# An antibody Fv against the FAD assembly factor SdhE

Our target is SdhE from Spongiibacteraceae, a small FAD assembly factor. The site spans several helices and a short loop, where exposed hydrophobic side chains sit among charged ones.

The target sequence: MYTENEIKRIYWGCRRGMLELDLVMVPFFEQRFRQLAERDQQRFVRLLECEDTQLFQWFLGKEQPEDADLAAIVEAINAFSKGTAP

The starting Fv: VH: QVQLVQSGAEVKKPGSSVKVSCKASGGSFSSYVTSWVRQAPGQGLEWMGGILVIKGIANYAQKFQGRVTITADESTSTAYMELSSLRSEDTAVYYCARHEKSESASSLRYYYIMAIWGQGTTVTVSS VL: QSALTQPASVSASPGQSITISCTGTSSDDGLIKYVSWYQQHPGKAPKLLIFDVSNRPSGVSHRFSGSKSGNTASLTISGLQAEDEADYYCASITLYSLTVFGTGTKVTVL

The predicted pose of the binder on its target:
């Protein structure tokens, strides 16, 4: 369970300075993070530790995470992005 | 070498809409963000929003939310920005800018930054 | 949403150095990171000079350097030349904006 200050820090961590990632990660965080089960919240926080180029390849579907926990949260993010495509 | 070419100048009446195009040539289009930035006469740069074409995701600065729509057509490598309910304060030069992979001489990493800009499109809103 | 604060103008003689500041607000909501700098000559589109605080793209003179301390980024132009007379903008992300430009600084070469 994350405190409000911790949630703000995680939110700040979603802002990578690479719009290609920020356009994917920020809307997901804003709309889904608080509603995720604690396990999935922890997966998201761990995902933030990954390098930007690796994240981008996963979000494009050009590569898949080998780690099962990262794969689960990447899948959730990509599913969300499909549902919000213009 | 990617180049961005924008549509020509427009004169519009208050309350109408304008749609500016930005055609990319000489490289990939879909896996990059195209941003829109405006500059009113004698004023600074103002980010309006951007689109990640391959995911179909657009995002807008809060100031423009509800009035701006950013779209893209992959088949023509063209991004569009439409601004509605125009006011005289919307008189500005509108730029598209493309985020490109860039590297520093001192770094082994690549960064995505607004490195390529269109020539600008002047939109004048007057009665 | 507020622009990042820059001085309105800076001037110096050829060969001198100048520094342009770029500051977010003092609150957590105005923290800046991944600062970039742009040069704009009259009637022209902006040109990228510095990204991620201190990195120069290929083809940008080493006379341009960037740094950041706390919530203030700085662009330094050494060996000032006539062609450096232009407007300069910082850009960054903040908690509430994916991209925010600074207010702009007009550099005059005396």
């Amino acid at each position: 369970m994350y405190t409000e200050n911790e949630i703000k820090r995680i939110y700040w961590g979603c802002r990578r300075g690479m719009l290609e990632l920020d356009l994917v990660m920020v809307p997901f965080f804003e709309q889904r993070f608080r509603q995720l089960a604690e396990r999935d919240q922890q997966r998201f926080v761990r995902l933030l530790e990954c390098e930007d180029t690796q994240l981008f390849q996963w979000f494009l579907g050009k590569e898949q995470p080998e780690d099962a926990d990262l794969a689960a949260i990447v899948e959730a993010i990509n599913a969300f992005s499909k549902g919000t495509a213009p | 070498q990617v180049q961005l070419v924008q549509s020509g100048a427009e004169v519009k009446k208050p309350g109408s809409s304008v749609k500016v195009s930005c055609k990319a040539s000489g490289g990939s289009f879909s896996s990059y963000v195209t941003s829109w930035v405006r500059q009113a006469p004698g004023q600074g740069l103002e980010w309006m929003g951007g689109i990640l074409v391959i995911k179909g995701i657009a995002n807008y600065a809060q100031k423009f939310q509800g009035r701006v729509t950013i779209t893209a057509d992959e088949s023509t490598s063209t991004a569009y920005m439409e601004l509605s309910s125009l006011r005289s304060e919307d008189t500005a030069v509108y730029y598209c800018a493309r985020h490109e992979k860039s590297e520093s001489a001192s770094s082994l990493r690549y960064y995505y930054i607004m490195a390529i800009w269109g020539q600008g499109t002047t939109v004048t809103v007057s009665s | 949403q507020s622009a990042l604060t820059q001085p309105a103008s800076v001037s110096a003689s050829p060969g001198q150095s100048i520094t342009i500041s770029c500051t977010g607000t003092s609150s957590d909501d105005g923290l800046i990171k991944y600062v970039s700098w742009y040069q704009q000559h009259p009637g022209k589109a902006p040109k990228l000079l510095i990204f991620d605080v201190s990195n120069r793209p290929s083809g940008v003179s080493h006379r341009f350097s960037g740094s950041k301390s706390g919530n203030t980024a700085s662009l330094t132009i050494s060996g000032l030349q006539a062609e450096d007379e232009a407007d300069y903008y910082c850009a960054s992300i903040t908690l509430y904006s994916l991209t925010v430009f600074g207010t702009g600084t007009k550099v005059t070469v005396l």

Every structure and every shift in binding here comes from computation, with nothing measured. Numbering runs sequentially along each chain. Binder residues carry a VH or VL label, and unlabelled residues belong to SdhE.

At the start, VH covers the helical residues Leu19, Glu20, Leu23 and Val24 and reaches across to Phe59, Leu60 and Asn78. VL meets Lys8, Tyr11 and Trp12, follows the loop from Arg15 to Gly17, and touches Leu19 and Asp22. Each candidate is made from the best design so far, its parent, and compared with it.

## VH around Leu19 and Glu20

We begin with VH Gly50Ala in CDR-H2, which is predicted to be harmless, with no clear gain. Glycine grazes Leu23, whereas alanine grazes Leu19. VL Leu98 picks up Leu23, while the backbone of VH Val33 loses its hydrogen bond to Glu20. A methyl group seems to fit, but we keep the parent.

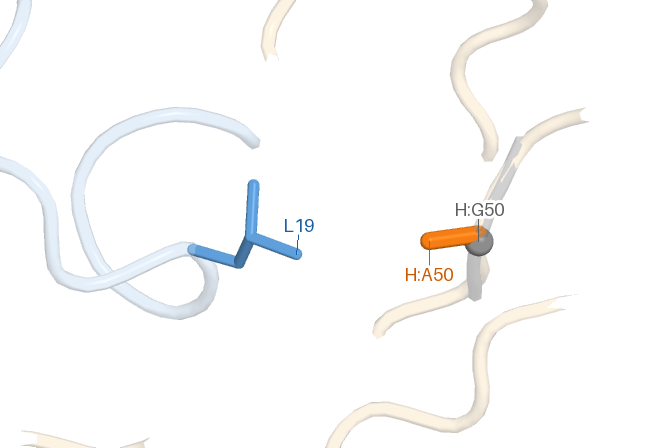
VH Gly50Ala beside Leu19, with the old side chain gray, the new one orange and target residues blue. Only one of the repeated predictions is pictured each time, with dashes for its possible hydrogen bonds; the text counts only contacts that most of the models share.

The next candidate combines VH Val33Ile and Ser35Thr with VL Ile32Asn and Thr94Arg, and predicted binding is weaker. In the parent, VH Val33 nestles against Leu19, Glu20 and Leu23, the VL Thr94 backbone bonds to Arg15, and the other two positions hardly reach SdhE. Crowding at VH 33 is plausible, but the candidate has no reliable pose to show it.

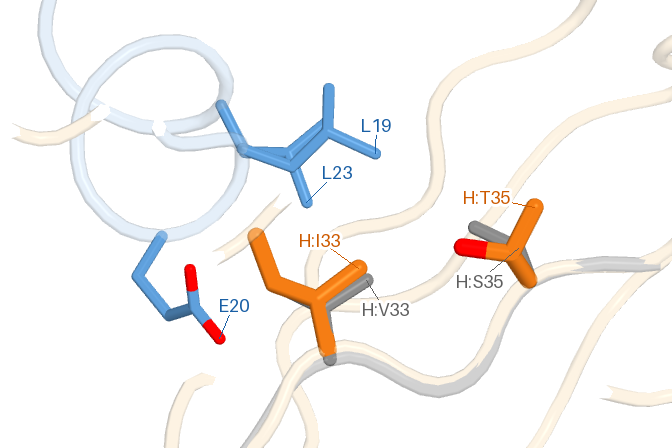
VH Val33Ile and Ser35Thr, laid onto the parent's pose, with Leu19, Glu20 and Leu23.

With VH Tyr32Ser and Val33Met in CDR-H1, the modelled interaction also gets weaker. VH Tyr32 only brushes Glu20, while methionine replaces the compact valine lying against the helix. The complex is again uncertain. Both larger residues at VH 33 come with other mutations, so a preference for valine remains an inference.

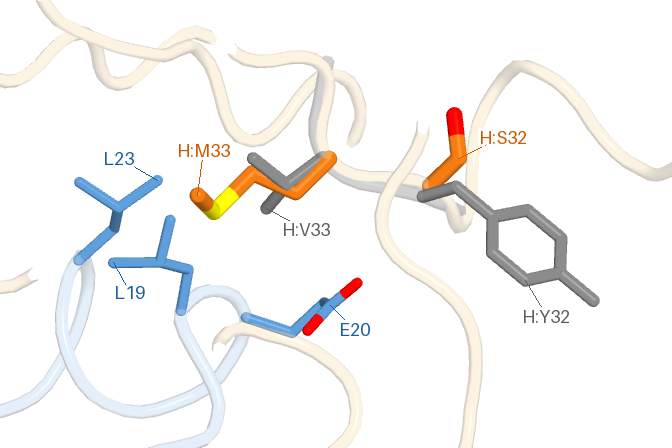
VH Val33Met and Tyr32Ser, laid onto the parent's pose, with Leu19, Glu20 and Leu23.

## CDR-H3 and the target loop

Now take VH Tyr111Arg and Ile113Arg: this candidate is expected to be a stronger binder. Neither original residue holds a steady contact. VH Arg111 hydrogen-bonds to the Arg16 backbone and rests against Gly17, while VH Arg113 stays unengaged. Elsewhere, VL Asp28 gains a salt bridge to Lys8, though VH Val33 loses its Glu20 bond and VH Tyr112 leaves Met18. A long hydrogen-bond donor probably suits the loop's exposed backbone, and both arginines go forward.

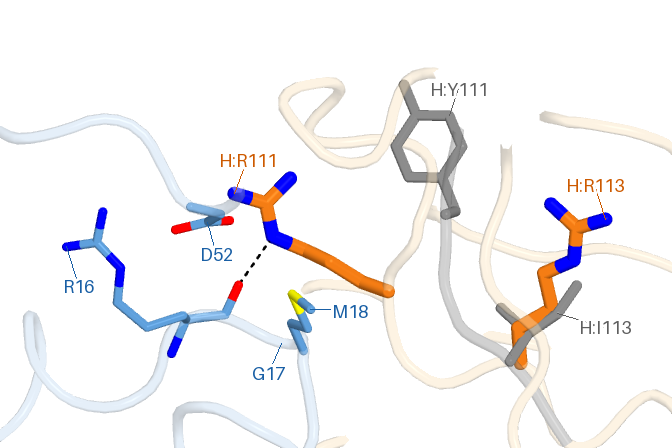
VH Tyr111Arg and Ile113Arg near Arg16, Gly17, Met18 and Asp52, with the parent laid onto the new pose.

## CDR-H2 and CDR-L3 along the helices

VH Gly50Glu with VL Leu95Lys makes predicted binding much weaker. In the parent, VH Gly50 sits near Leu23, and VL Leu95 lies against Lys8, Tyr11 and Trp12, its backbone bonded to Arg15. Each mutation brings charge to a largely nonpolar spot, so either could be responsible, and no dependable pose emerges.

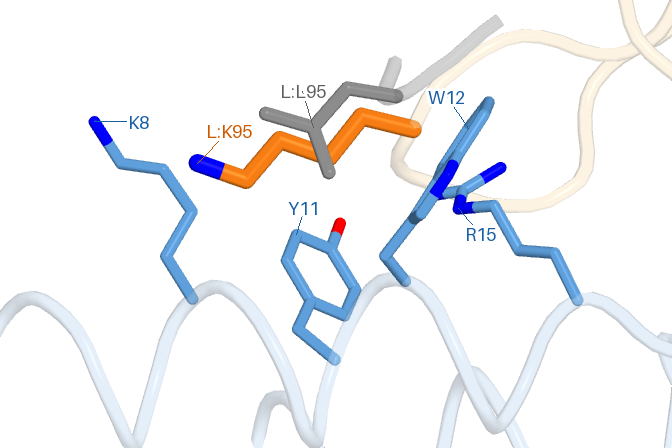
VL Leu95Lys, laid onto the parent's pose, with Lys8, Tyr11, Trp12 and Arg15.

VH Leu52Val and Asn59Asp together are predicted to be very harmful. VH Leu52 normally reaches Glu20 and Phe56, and VH Asn59 leans on Leu23. Valine may fall short, and aspartate may be uncomfortable beside a leucine, although this candidate cannot be placed with confidence.

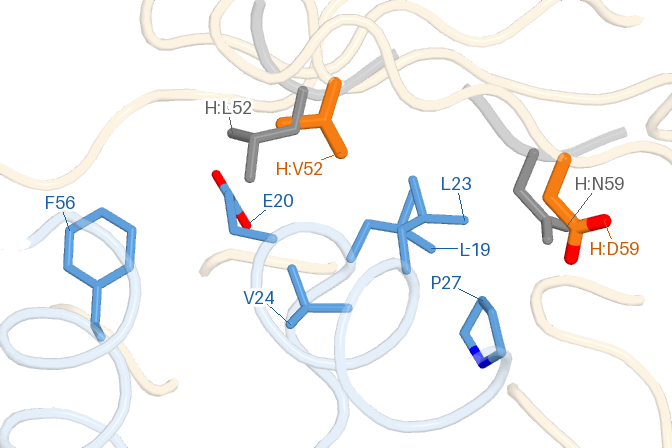
VH Leu52Val and Asn59Asp with Leu19, Glu20, Leu23, Val24, Pro27 and Phe56.

VL Thr99Leu, in CDR-L3, leaves predicted binding about the same. Neither side chain keeps a contact with SdhE, which probably explains the indifference. The parent stays.

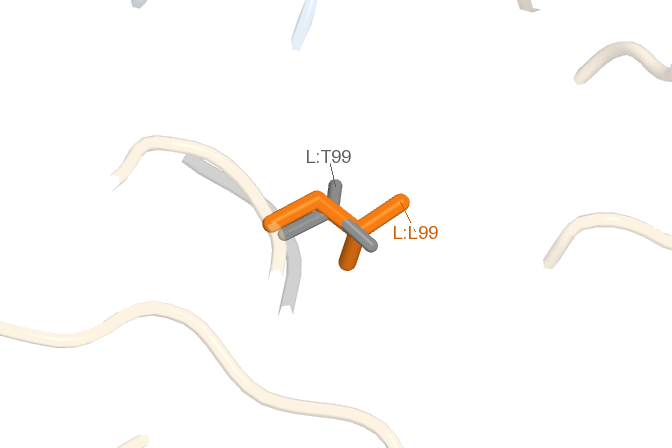
VL Thr99Leu, with no target residue close enough to draw.

Next come VH Val53Pro and Tyr110Gly with VL Thr94Ala and Ser97Glu, and the modelled interaction gets much stronger. VH 53 remains out of contact, and VH 110 trades packing against Met18 for a light touch on Gly17. VL 94 keeps its backbone bond to Arg15, which VL 97 still only grazes. The VL Leu98 backbone gains a bond to Arg15, while VL Lys33 loses its bonds to the Trp12 and Arg15 backbone and VH Arg111 leaves Gly17.

These contacts hardly explain so large a gain. Proline and glycine may reshape their loops, but we cannot credit any single mutation. All four enter the parent.

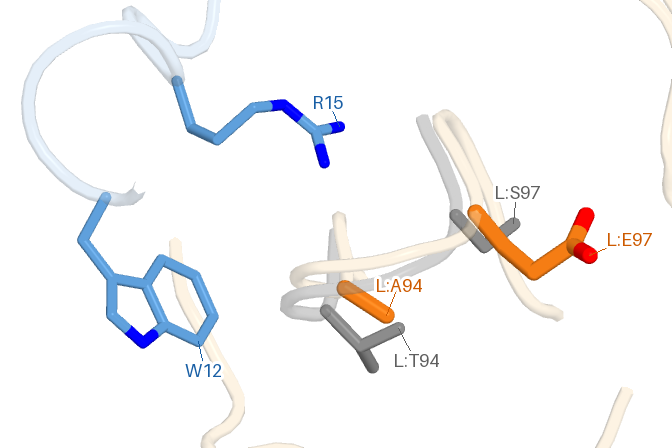
VL Thr94Ala and Ser97Glu beside Trp12 and Arg15.

## Packing at Arg15 and Leu19

VH Ile51Leu and VL Ile93Leu give weaker predicted binding. VH 51 still skims Leu23 and VL 93 still lies against Arg15, but VL Tyr96 loses its packing with Tyr11. Moving a side-chain branch may be enough to disturb neighbouring residues.

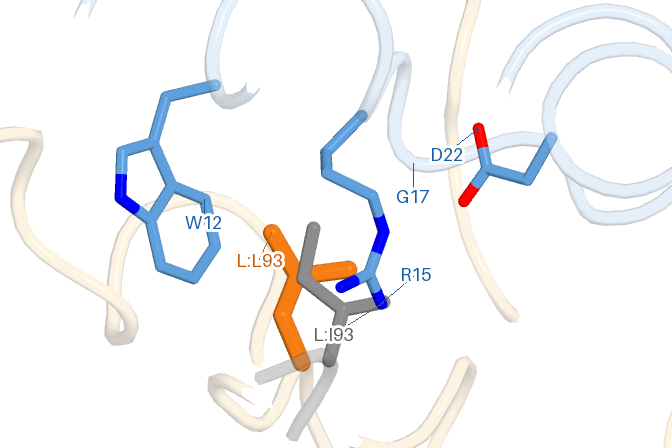
VL Ile93Leu with Trp12, Arg15, Gly17 and Asp22.

The candidate carrying VH Tyr32Asn and His99Ile is also expected to be a weaker binder. VH 32 stays at the fringe of Glu20, and isoleucine meets Leu19 from CDR-H3 as histidine does. The direct contacts explain little, though VL Tyr96 again comes away from Tyr11.

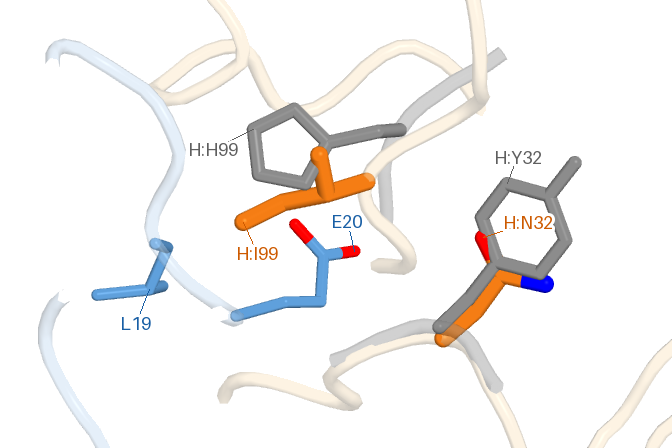
VH His99Ile and Tyr32Asn beside Leu19 and Glu20.

## The tip of CDR-H2

With VH Ile54Asn and Lys55Arg, the modelled interaction gets much weaker. Arginine keeps lysine's hydrogen bonds to Asn78 and the Phe59 backbone, and adds contacts with Val24 and Ser81. Asparagine, however, scarcely reaches Leu60, which isoleucine covers, and VH Ile57 loses Val24. The lost hydrophobic packing may outweigh whatever arginine adds.

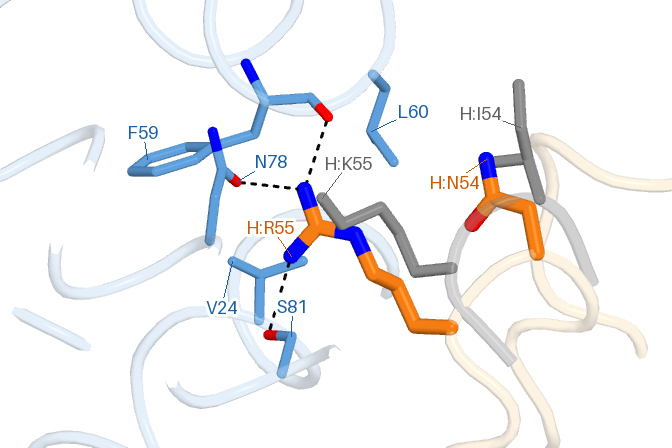
VH Lys55Arg and Ile54Asn with Val24, Phe59, Leu60, Asn78 and Ser81.

## CDR-L3 from Tyr11 to Val26

The single mutation VL Leu98Tyr is predicted to be helpful. Leucine contacts Leu19 and Leu23; tyrosine keeps both, preserves the backbone bond to Arg15, and extends to Asp22 and Val26. A broad ring with a polar tip seems to suit this mixed surface. Nearby, VH Tyr112 bonds to Arg15, VL Asp28 meets Trp12, and the VL Tyr96 backbone bonds to Tyr11. This becomes the parent.

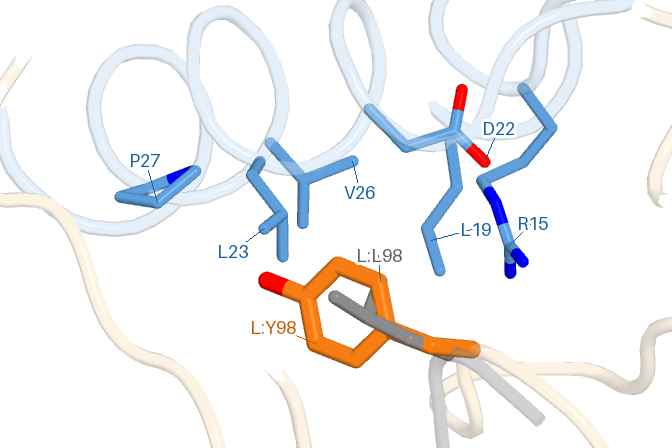
VL Leu98Tyr with Arg15, Leu19, Asp22, Leu23, Val26 and Pro27.

Pair VL Asp29Val with the reversal VL Tyr98Leu, and predicted binding is weaker. The CDR-L1 valine brushes Trp12, where aspartate has no steady contact, and VL Asp28 loses its hold on that ring. Leucine retains Leu19, Leu23 and Val26 but gives up Asp22. That fits a preference for tyrosine, though valine may share the blame.

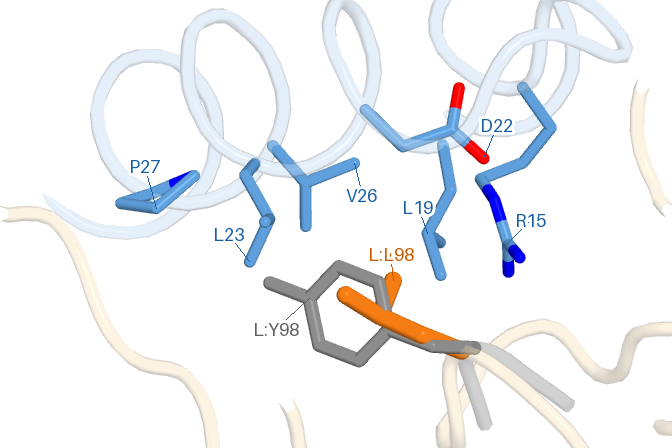
VL Tyr98Leu with Arg15, Leu19, Asp22, Leu23, Val26 and Pro27.

VH His99Asp with VL Leu95Lys is expected to give a much weaker binder. Aspartate lets go of Leu19, and lysine exchanges leucine's packing against Lys8, Tyr11 and Trp12 for glancing contacts with Tyr11 and Arg15. VH Tyr112 loses its bonds to Arg15 and Gly17. Gains elsewhere, including VH Ser31 against Leu60, apparently cannot compensate.

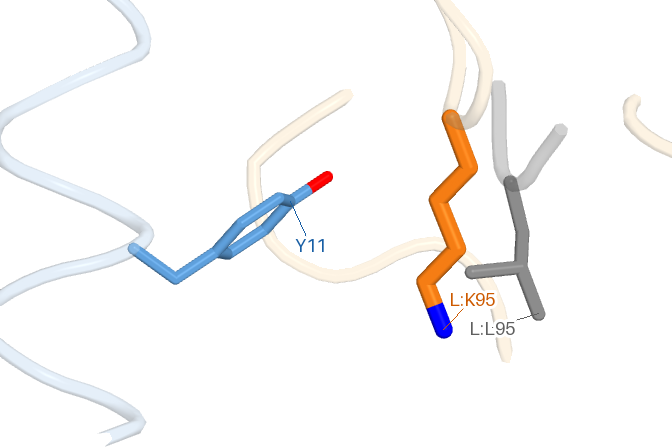
VL Leu95Lys beside Tyr11, with the parent laid onto the new pose.

What about VL Leu95Lys alone? It is predicted to be very harmful. Lysine makes a backbone hydrogen bond to Tyr11, but leucine's packing disappears, as do the contacts of VL Asp28 with Trp12, VH Tyr112 with Arg15 and VH Ile57 with Val24. The aromatic patch appears to need a nonpolar partner, and Lys8 may repel a positive charge. This mutation could account for both earlier setbacks that include it.

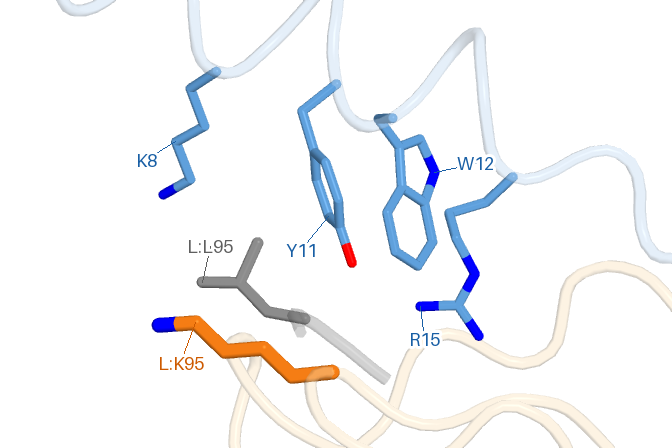
VL Leu95Lys with Lys8, Tyr11, Trp12 and Arg15.

## CDR-H1 and the base of CDR-H3

With VH Ser31Asp and His99Asp, predicted binding is stronger. Serine only skirts Glu20 and Phe56, whereas VH Asp31 settles against Phe56. VH 99 again releases Leu19, and VL Leu95 loses Lys8. The Phe56 contact may drive the gain, but neither mutation is tested alone. Histidine's contact with Leu19 looks dispensable here, and we keep both aspartates.

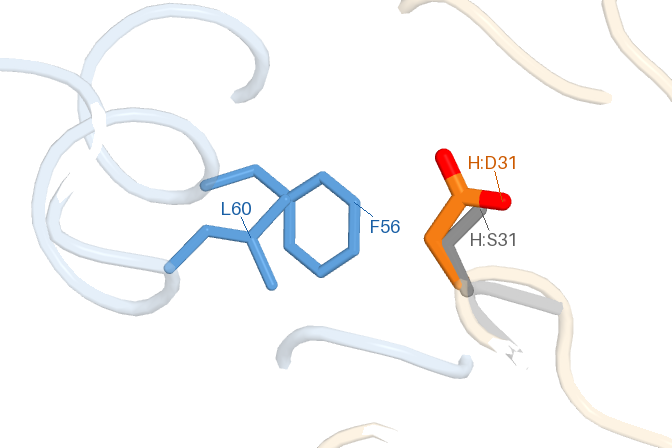
VH Ser31Asp beside Phe56 and Leu60.

## The whole interface

That last candidate is the best overall, with a confidently modelled interface and much stronger predicted binding than the start. It carries VH Ser31Asp, Val53Pro, His99Asp, Tyr110Gly, Tyr111Arg and Ile113Arg, together with VL Thr94Ala, Ser97Glu and Leu98Tyr.

Its sequence: VH: QVQLVQSGAEVKKPGSSVKVSCKASGGSFSDYVTSWVRQAPGQGLEWMGGILPIKGIANYAQKFQGRVTITADESTSTAYMELSSLRSEDTAVYYCARDEKSESASSLRGRYRMAIWGQGTTVTVSS VL: QSALTQPASVSASPGQSITISCTGTSSDDGLIKYVSWYQQHPGKAPKLLIFDVSNRPSGVSHRFSGSKSGNTASLTISGLQAEDEADYYCASIALYEYTVFGTGTKVTVL

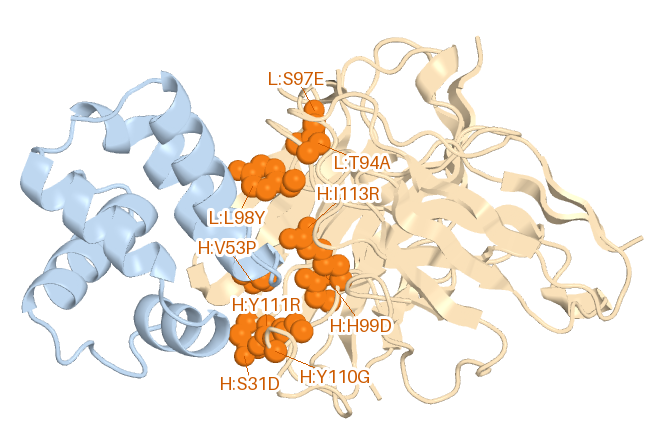
The final complex, with SdhE pale blue, the Fv pale orange and side chains that differ from the start as orange spheres.

So what does SdhE want from a binder? In VL, the predictions most clearly favor leucine at 95 against Tyr11 and Trp12, and tyrosine at 98 across Leu19, Asp22, Leu23 and Val26. Around them, the backbone at VL 94, 97 and 98 holds Arg15.

In VH, the evidence comes from grouped mutations. The predictions favor compact VH Val33 against the central helix, VH Leu52 at Glu20 and hydrophobic VH Ile54 at Leu60, with VH Lys55 donating hydrogen bonds alongside. They also favor the combinations that bring VH Asp31 against Phe56 and introduce VH Arg111, which ends up against Met18 and in a salt bridge with Glu20.

They argue against lysine at VL 95 and, less certainly, against more bulk at VH 33, charge at VH 50 or 59, a shorter residue at VH 52 and a polar one at VH 54. Overall, they favor keeping the hydrophobic patches covered while adding polar contacts around them.